# Side-chain changes in a minibinder against a bacterial SCP orthologue domain

The target was a bacterial SCP orthologue domain-containing protein.

Target sequence: MPARLQPADPAAVAAALAHDDRSRAELKLLVKHFLAVLSERAPGASVEVRVPPYAAAQVIPGVRHTRGTPPAVVELDATTWIDLATGRLAWSQAMAEGRVRASGERADLSPHLPLGDAPTTS

Starting minibinder sequence: GSLFEALNGEFDPDFLNYMYDVVRERLRARGERPTPETILRALLQDPTYARALRESKDPRALYDAIAAFVARRSQ

Here is the predicted structure of the unmutated complex.
Amino acid sequence: MPARLQPADPAAVAAALAHDDRSRAELKLLVKHFLAVLSERAPGASVEVRVPPYAAAQVIPGVRHTRGTPPAVVELDATTWIDLATGRLAWSQAMAEGRVRASGERADLSPHLPLGDAPTTS
Amino acid sequence: GSLFEALNGEFDPDFLNYMYDVVRERLRARGERPTPETILRALLQDPTYARALRESKDPRALYDAIAAFVARRSQ
Repeated sequence: MPARLQPADPAAVAAALAHDDRSRAELKLLVKHFLAVLSERAPGASVEVRVPPYAAAQVIPGVRHTRGTPPAVVELDATTWIDLATGRLAWSQAMAEGRVRASGERADLSPHLPLGDAPTTS
Repeated sequence: GSLFEALNGEFDPDFLNYMYDVVRERLRARGERPTPETILRALLQDPTYARALRESKDPRALYDAIAAFVARRSQ
């Protein structure tokens, strides 16, 4: 199995979340951080969340279909993932706007979102 | 640019390593031998990689970079 992701330092997360124009390093840090948080809240391998080009993780406990359906693959860009994770974007809105791609059996991540708050109150 | 520059322009090394490890484990679970060729074939059939190649400005360079990464990782 791939190496487990670890949540990032809270101060680094807060700093990256405070920026509007995030560097590649900040995007990678945030993407990996929120995948790690999801992995800790809902450990498992029923859903693979991919955020190319930065990171991916297997998450969510679950029983596969009795027909042996492969796990869902959910793919989205870094901006969409961070917006979902911080609660700035609802899962239903991301799906309706075509910002999430799924292959195999669809997964609904909404029961696990948001994963954290933006550091500012604005 | 270099081969590393082409890879960094499309995929982060952490993403590449994740996908390599997942594909290798899936091949082993199916009883298939993970070789550079079988791993590369499995990666190229993956929707994320297939789409990246379709949308790339230079799909030959991207393909060569992925193949070189797989070859090095398989040593």

Every structure and outcome here came from computer prediction, with nothing measured in the lab.

## 1. Phe11Leu and Arg51His

The first variant combined Phe11Leu, in a binder loop, with Arg51His, in helix 4, and predicted binding was much weaker. Phe11 had rested against the target's Pro53, which the smaller leucine only grazed. Arg51 had formed a salt bridge with the target's Glu75 and lain against its Arg101, whereas histidine, shorter and mostly uncharged, held no stable contact.

The binder's Phe15 also left the target's Pro53 and Tyr54, although Tyr18 picked up its Gln58. Either change could have caused the decline, and the starting design remained the parent sequence.

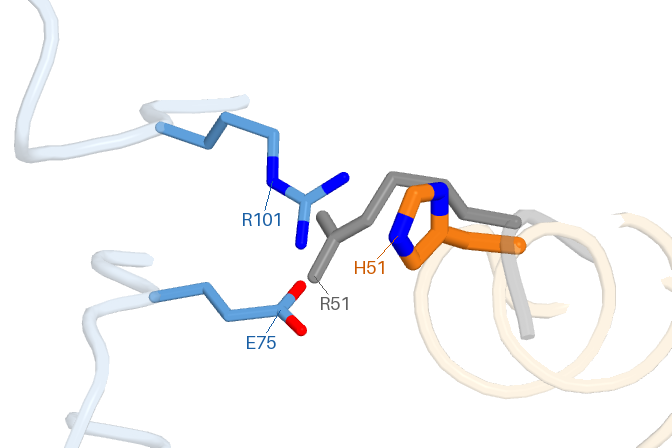
Arg51His near the target's Glu75 and Arg101, with the old side chain in gray, the new one in orange and target residues in blue. Each close-up shows one of several predicted models, with close polar atoms joined by dashes; the discussion ignores those that don't recur across predictions.

## 2. Asp12Tyr and Phe15Tyr

With Asp12Tyr in the loop and Phe15Tyr in helix 2, computed binding went down sharply. Asp12 had made a salt bridge to the target's Lys28 and a backbone-to-backbone hydrogen bond with its Pro53. Tyr12 still touched both residues but made neither bond.

Phe15 had covered the target's Pro52 through Ala56, while Tyr15 gave up Tyr54 and reached Arg50. The binder's Asn8 also lost a backbone hydrogen bond to the target's Arg24. The missing charge pair and a hydroxyl on a largely nonpolar patch were both plausible costs. Neither change was kept.

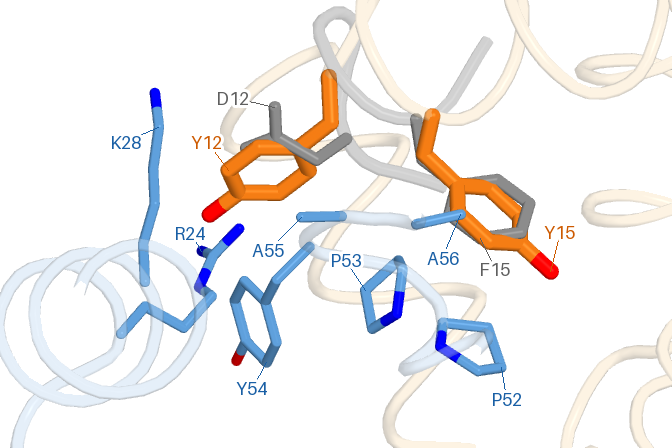
Phe15Tyr and Asp12Tyr with the target's Arg24, Lys28 and Pro52 through Ala56.

## 3. Ala6Tyr and Tyr18Phe

The variant carrying Ala6Tyr in helix 1 and Tyr18Phe in helix 2 was predicted to bind more tightly. Position 6 had no stable target contact before or after. Tyr18 had touched the target's Pro2 and its strand residues Glu48, Ala56 and Ala57, hydrogen bonding to Glu48. Phenylalanine gave up that bond and Pro2, kept the other packing and added Gln58.

A purely nonpolar ring may have seated better over the alanines, though an indirect contribution from Tyr6 could not be excluded. Both changes entered the parent sequence.

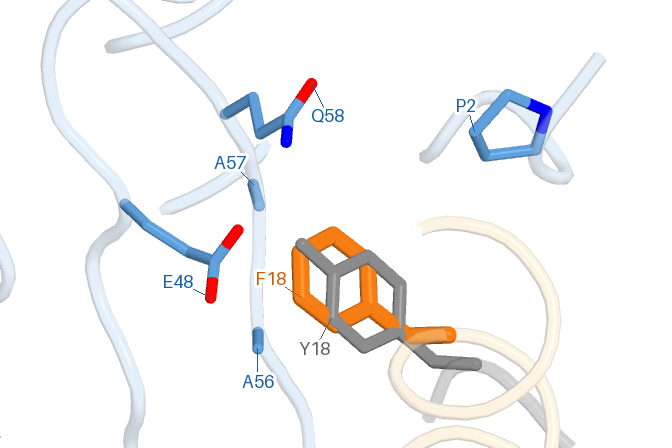
Tyr18Phe with the target's Pro2, Glu48, Ala56, Ala57 and Gln58.

## 4. Arg26Asp

Arg26Asp, in helix 2, was predicted to impair binding. In the parent sequence, Arg26 lay against Pro70 in a target loop. The short aspartate found no lasting partner, and a new contact between the binder's Phe18 and the target's Pro2 did not compensate.

Arginine's reach probably mattered, and perhaps its charge, since it had paired with the target's Glu48 in the starting design. The parent sequence kept Arg26.

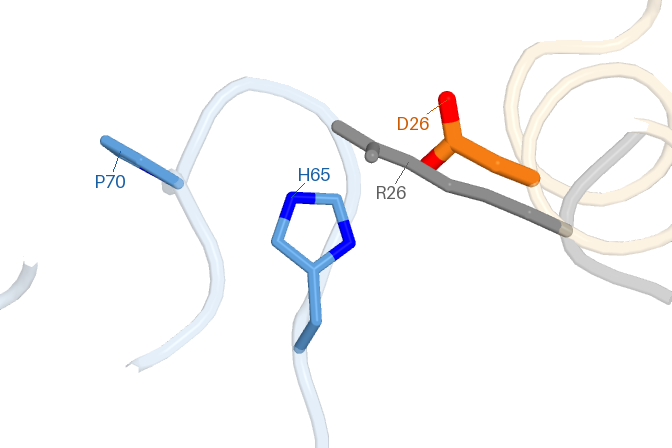
Arg26Asp beside the target's His65 and Pro70.

## 5. Arg26Asp and Gln45Arg

Pairing Arg26Asp with Gln45Arg, in helix 3, also made the design less likely to bind than the parent sequence, by the model. Asp26 lost the target's Pro70 and only brushed its Arg64. Position 45 stayed out of stable contact with either side chain.

The added arginine restored some of the binder's positive charge, but evidently could not stand in for one placed at the interface. Both changes were dropped.

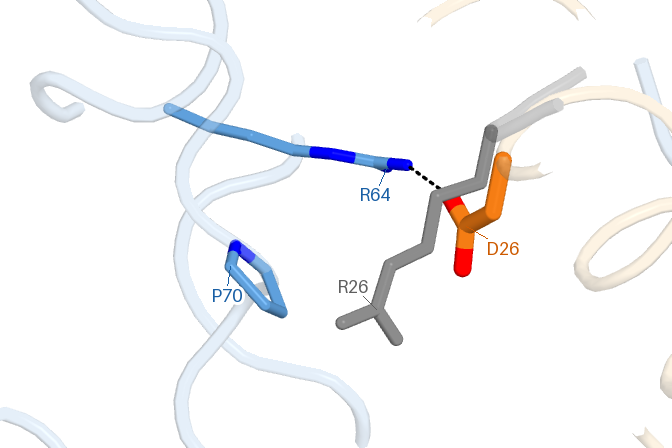
Arg26Asp with the target's Arg64 and Pro70.

## 6. Glu25Arg and Asp46Asn

Predicted binding was far weaker after Glu25Arg in helix 2 and Asp46Asn in the loop before helix 4. Glu25 had no steady partner in the parent sequence, and Arg25 scarcely reached the target's Gln58. Asp46 had formed a salt bridge with the target's Arg50, which the neutral asparagine hardly touched.

The binder's Thr48 also lost its hydrogen bond to that arginine, and the binder's Arg51 came off the target's Arg101. Asp46 may therefore have organized a small polar network, though its change was not tested alone. The variant was set aside.

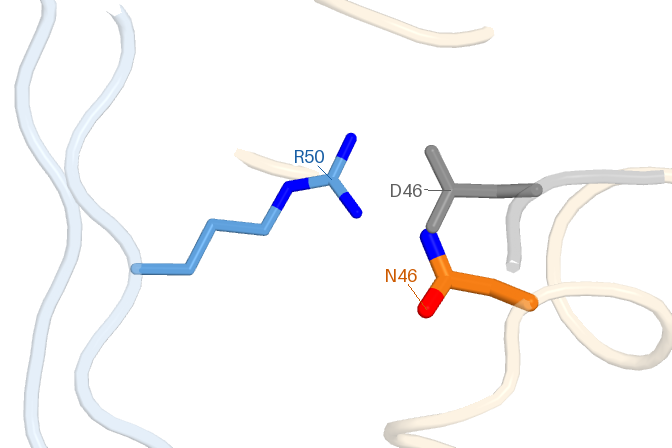
Asp46Asn beside the target's Arg50.

## 7. Thr48Ser

Computed binding went down with Thr48Ser in helix 4. The binder's threonine had hydrogen bonded to the target's Arg50 and Glu75 while packing against Pro52 and Glu75. Serine retained only the hydrogen bond to Glu75.

These side chains differ by a methyl group, which probably supplied the packing and held the hydroxyl in a useful orientation. Threonine stayed.

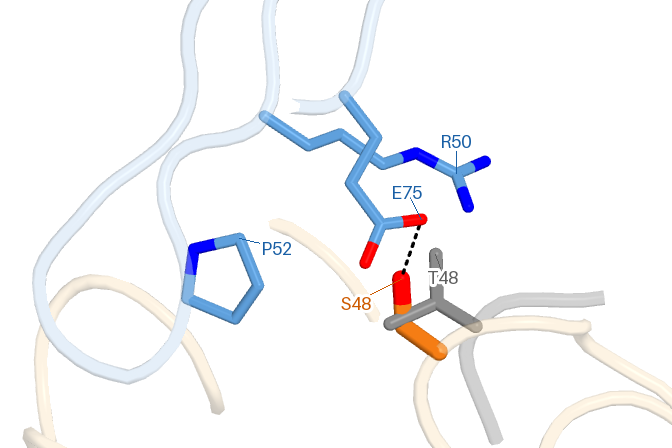
Thr48Ser with the target's Arg50, Pro52 and Glu75.

## 8. Phe18His and Glu25Ala

Phe18His and Glu25Ala, both in helix 2, gave a variant predicted to bind more weakly. His18 hydrogen bonded to the target's Glu48 and still covered Ala56 and Ala57, but lost the phenylalanine's packing against Glu48 and Gln58. Neither side chain at position 25 held a target contact.

As with the earlier tyrosine, a hydrogen bond from position 18 appeared to be worth less than a well-seated nonpolar ring, although both comparisons included a second change. The parent sequence was retained.

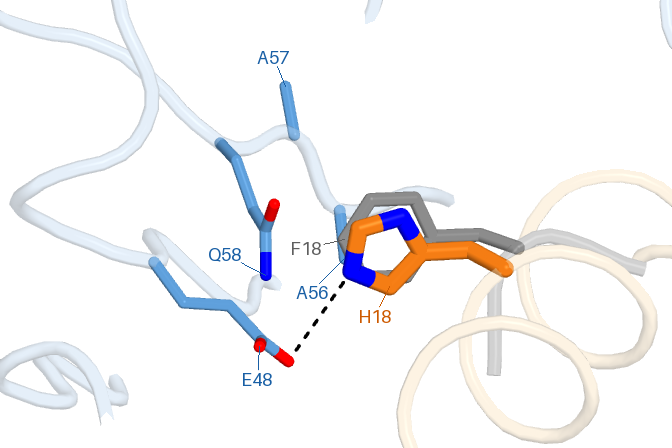
Phe18His with the target's Glu48, Ala56, Ala57 and Gln58.

## 9. Asn8Asp and Met19Leu

Together, Asn8Asp in helix 1 and Met19Leu in helix 2 were predicted to impair binding severely. The faint contact between Asn8 and the target's Arg24 disappeared. Leu19 lay against the target's Arg50 as methionine had, but the binder's Thr48 slipped off the target's Pro52.

Branched leucine may have fitted less easily than flexible methionine. Still, these modest shifts did not explain so large a drop, and neither change was adopted.

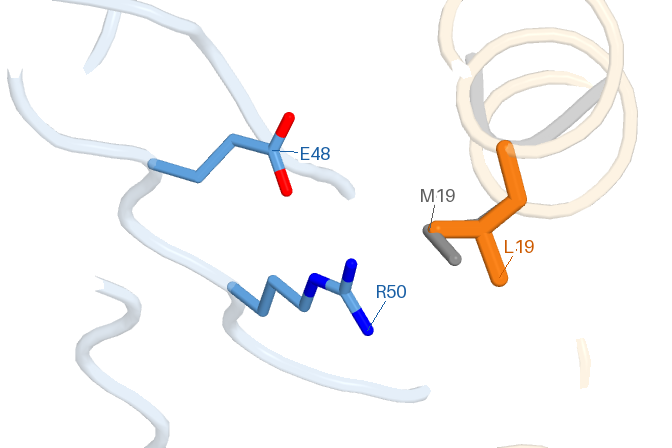
Met19Leu near the target's Glu48 and Arg50.

## 10. Met19Arg and Ala42Gly

By the model, a binder with Met19Arg in helix 2 and Ala42Gly in helix 3 was much less likely to bind. Arg19 gained a salt bridge with the target's Glu48, but put a positive charge beside its Arg50, where methionine had simply packed. Position 42 had no stable target contact in either form.

Charge repulsion could have outweighed the new bridge, and glycine could have loosened the helix. The variant was not carried forward.

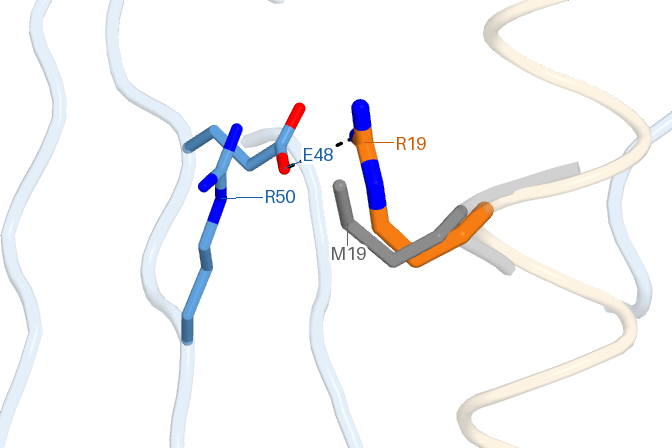
Met19Arg with the target's Glu48 and Arg50.

## 11. Arg26Val and Thr48Asn

With Arg26Val in helix 2 and Thr48Asn in helix 4, computed binding fell steeply. The model could not place this variant reliably on the target, so its contacts were unknown.

In the parent sequence, Arg26 had reached the target's Pro70, and Thr48 had engaged its Arg50, Pro52 and Glu75. Valine lacks arginine's length and asparagine lacks threonine's methyl group, but their effects could not be separated here. Both changes were discarded.

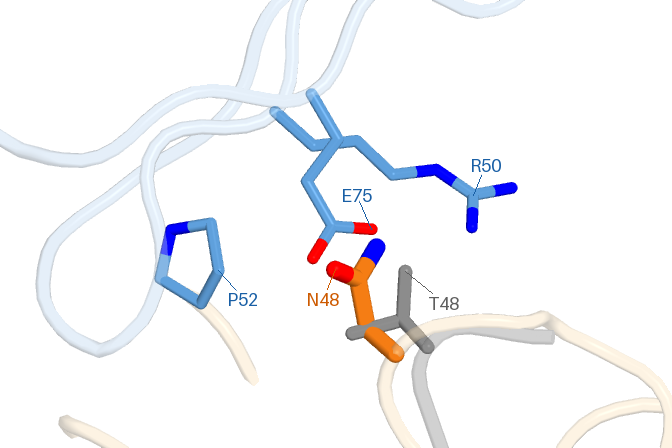
Thr48Asn, with the variant overlaid on the parent sequence's pose, beside the target's Arg50, Pro52 and Glu75.

## 12. Arg26Val

Arg26Val alone made predicted binding much weaker. Valine lost the target's Pro70 and gained nothing stable in return. This change was enough for a large drop, so the preceding variant said little about Asn48.

Valine, like aspartate, is short and lacks a positive charge. Its branching also suits helices poorly, but the contacts did not show why it fared worse than aspartate. Arg26 remained.

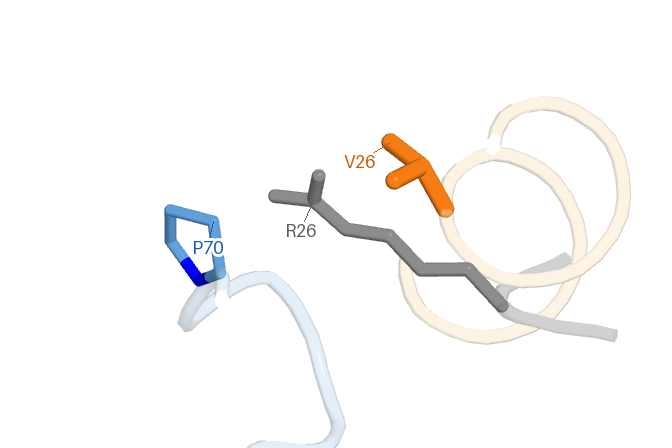
Arg26Val beside the target's Pro70.

## 13. Met19Glu

The Met19Glu variant, altered only in helix 2, was predicted to bind far more weakly. Glutamate replaced methionine's packing on the target's Arg50 with a salt bridge, but sat close to the negatively charged Glu48 of the target. The binder's Arg26 gained a contact with the target's Gly68.

This mirrored Met19Arg: either charge attracted one target neighbor and repelled the other. A neutral side chain seemed preferable, and the leucine variant hinted that shape also counted. Methionine was kept.

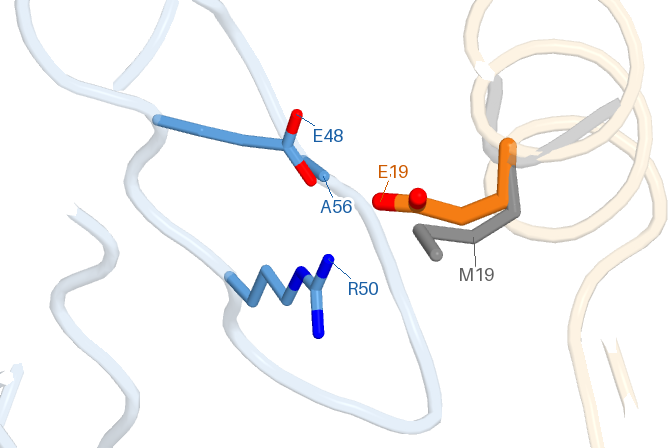
Met19Glu with the target's Glu48, Arg50 and Ala56.

## 14. Arg26Phe and Asp46Glu

Combining Arg26Phe in helix 2 with Asp46Glu in the loop brought computed binding down a long way. Phe26 left the target's Pro70 and only skimmed its Gly68, while Glu46 preserved the salt bridge to the target's Arg50.

Given the other results at position 26, losing arginine was the likelier cause, and bulk seemed no substitute. The longer acid at position 46 may also have contributed. The parent sequence was unchanged.

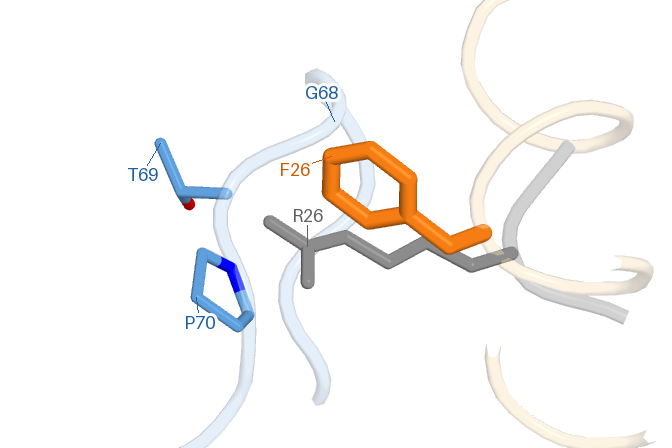
Arg26Phe near the target's Gly68, Thr69 and Pro70.

## 15. Phe15Met and Arg51Asn

Predicted binding was much weaker with Phe15Met in helix 2 and Arg51Asn in helix 4. Methionine still covered the target's Pro52 through Ala55 but missed Ala56, perhaps for lack of a broad ring. Asn51 lost the salt bridge to the target's Glu75 and made only slight contact with its Arg101.

Both replacements tried for Arg51 broke that bridge, suggesting a need for a long, positive side chain, though neither was tested alone. These changes were left behind.

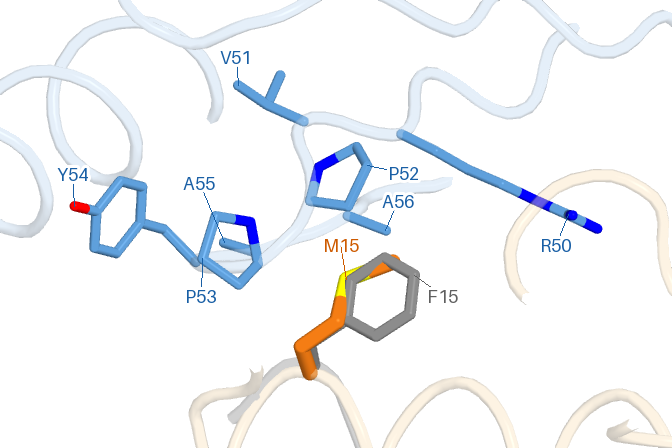
Phe15Met with the target's Arg50 through Ala56.

## 16. Asp14Glu

Asp14Glu, in helix 2, left predicted binding about the same. Glutamate maintained the salt bridge to Lys32 on a target helix and added packing against it. The flexible lysine could probably accommodate either length of acid. With no clear gain, the parent sequence kept Asp14.

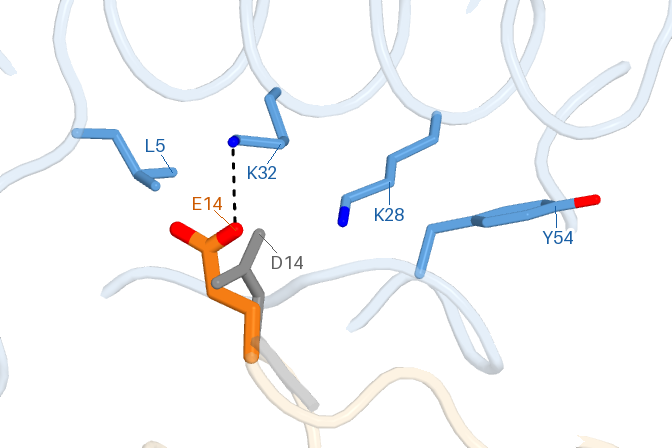
Asp14Glu with the target's Leu5, Lys28, Lys32 and Tyr54.

## 17. Ala65Gly

Ala65Gly, in helix 5, was predicted to improve binding. Neither alanine nor glycine held a stable target contact, so the contacts did not explain the gain. Glycine usually destabilizes a helix, but removing a methyl group might have let the binder's helices settle differently. The change was carried forward.

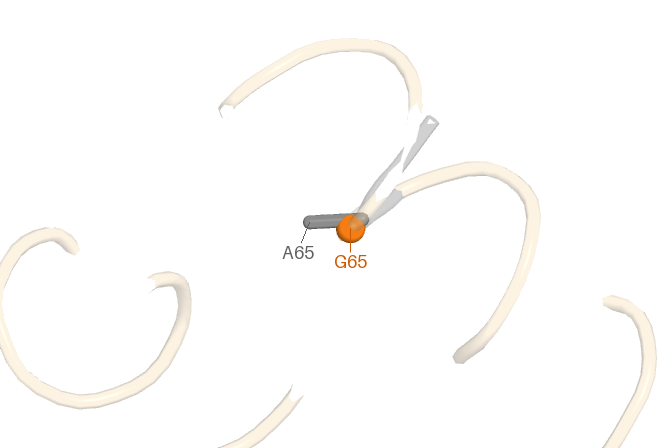
Ala65Gly in the binder, with no target residue near enough to be drawn.

## The resulting design

The best design carried Ala6Tyr, Tyr18Phe and Ala65Gly. Its interface was modelled with confidence, and its predicted binding was much stronger than that of the starting design.

Final sequence: GSLFEYLNGEFDPDFLNFMYDVVRERLRARGERPTPETILRALLQDPTYARALRESKDPRALYDGIAAFVARRSQ

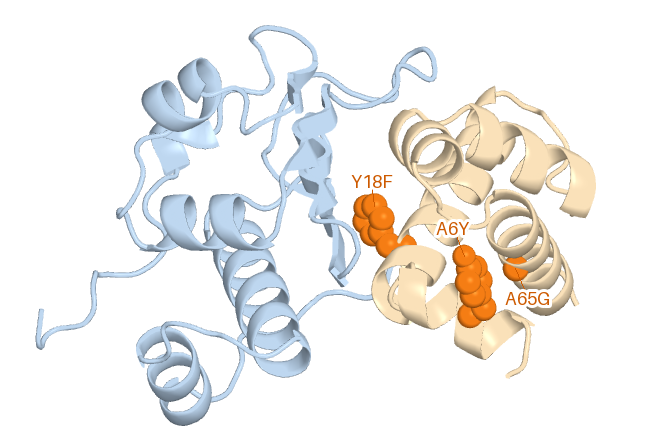
The whole final complex, with the target in pale blue, the binder in pale orange and side chains that differ from the start as orange spheres.

## What this target wanted from a binder

The predictions favored a nonpolar center on helix 2. Phe15 covered the target's Pro52 through Ala56, Phe18 lay across its Glu48, Ala56, Ala57 and Gln58, and the neutral, flexible Met19 rested on its Arg50.

Around that center, they favored matched charges. The binder's Asp12 paired with the target's Lys28, and Asp14 with Lys28 and Lys32, with glutamate also tolerated at position 14. Asp46 paired with the target's Arg50, and Arg51 with its Glu75. Arg26 reached both Glu48 and Pro70 on the target in the final model. The binder's Thr48 offered a hydroxyl to the target's Arg50 and Glu75 while packing on its Pro52.

Single changes argued most directly against a short side chain at position 26, an acid at 19 and serine at 48. Paired changes also suggested avoiding polar rings at 15 and 18, a positive charge at 19, and loss of charge at 12, 46 or 51. A new salt bridge was not enough when it placed like charges side by side.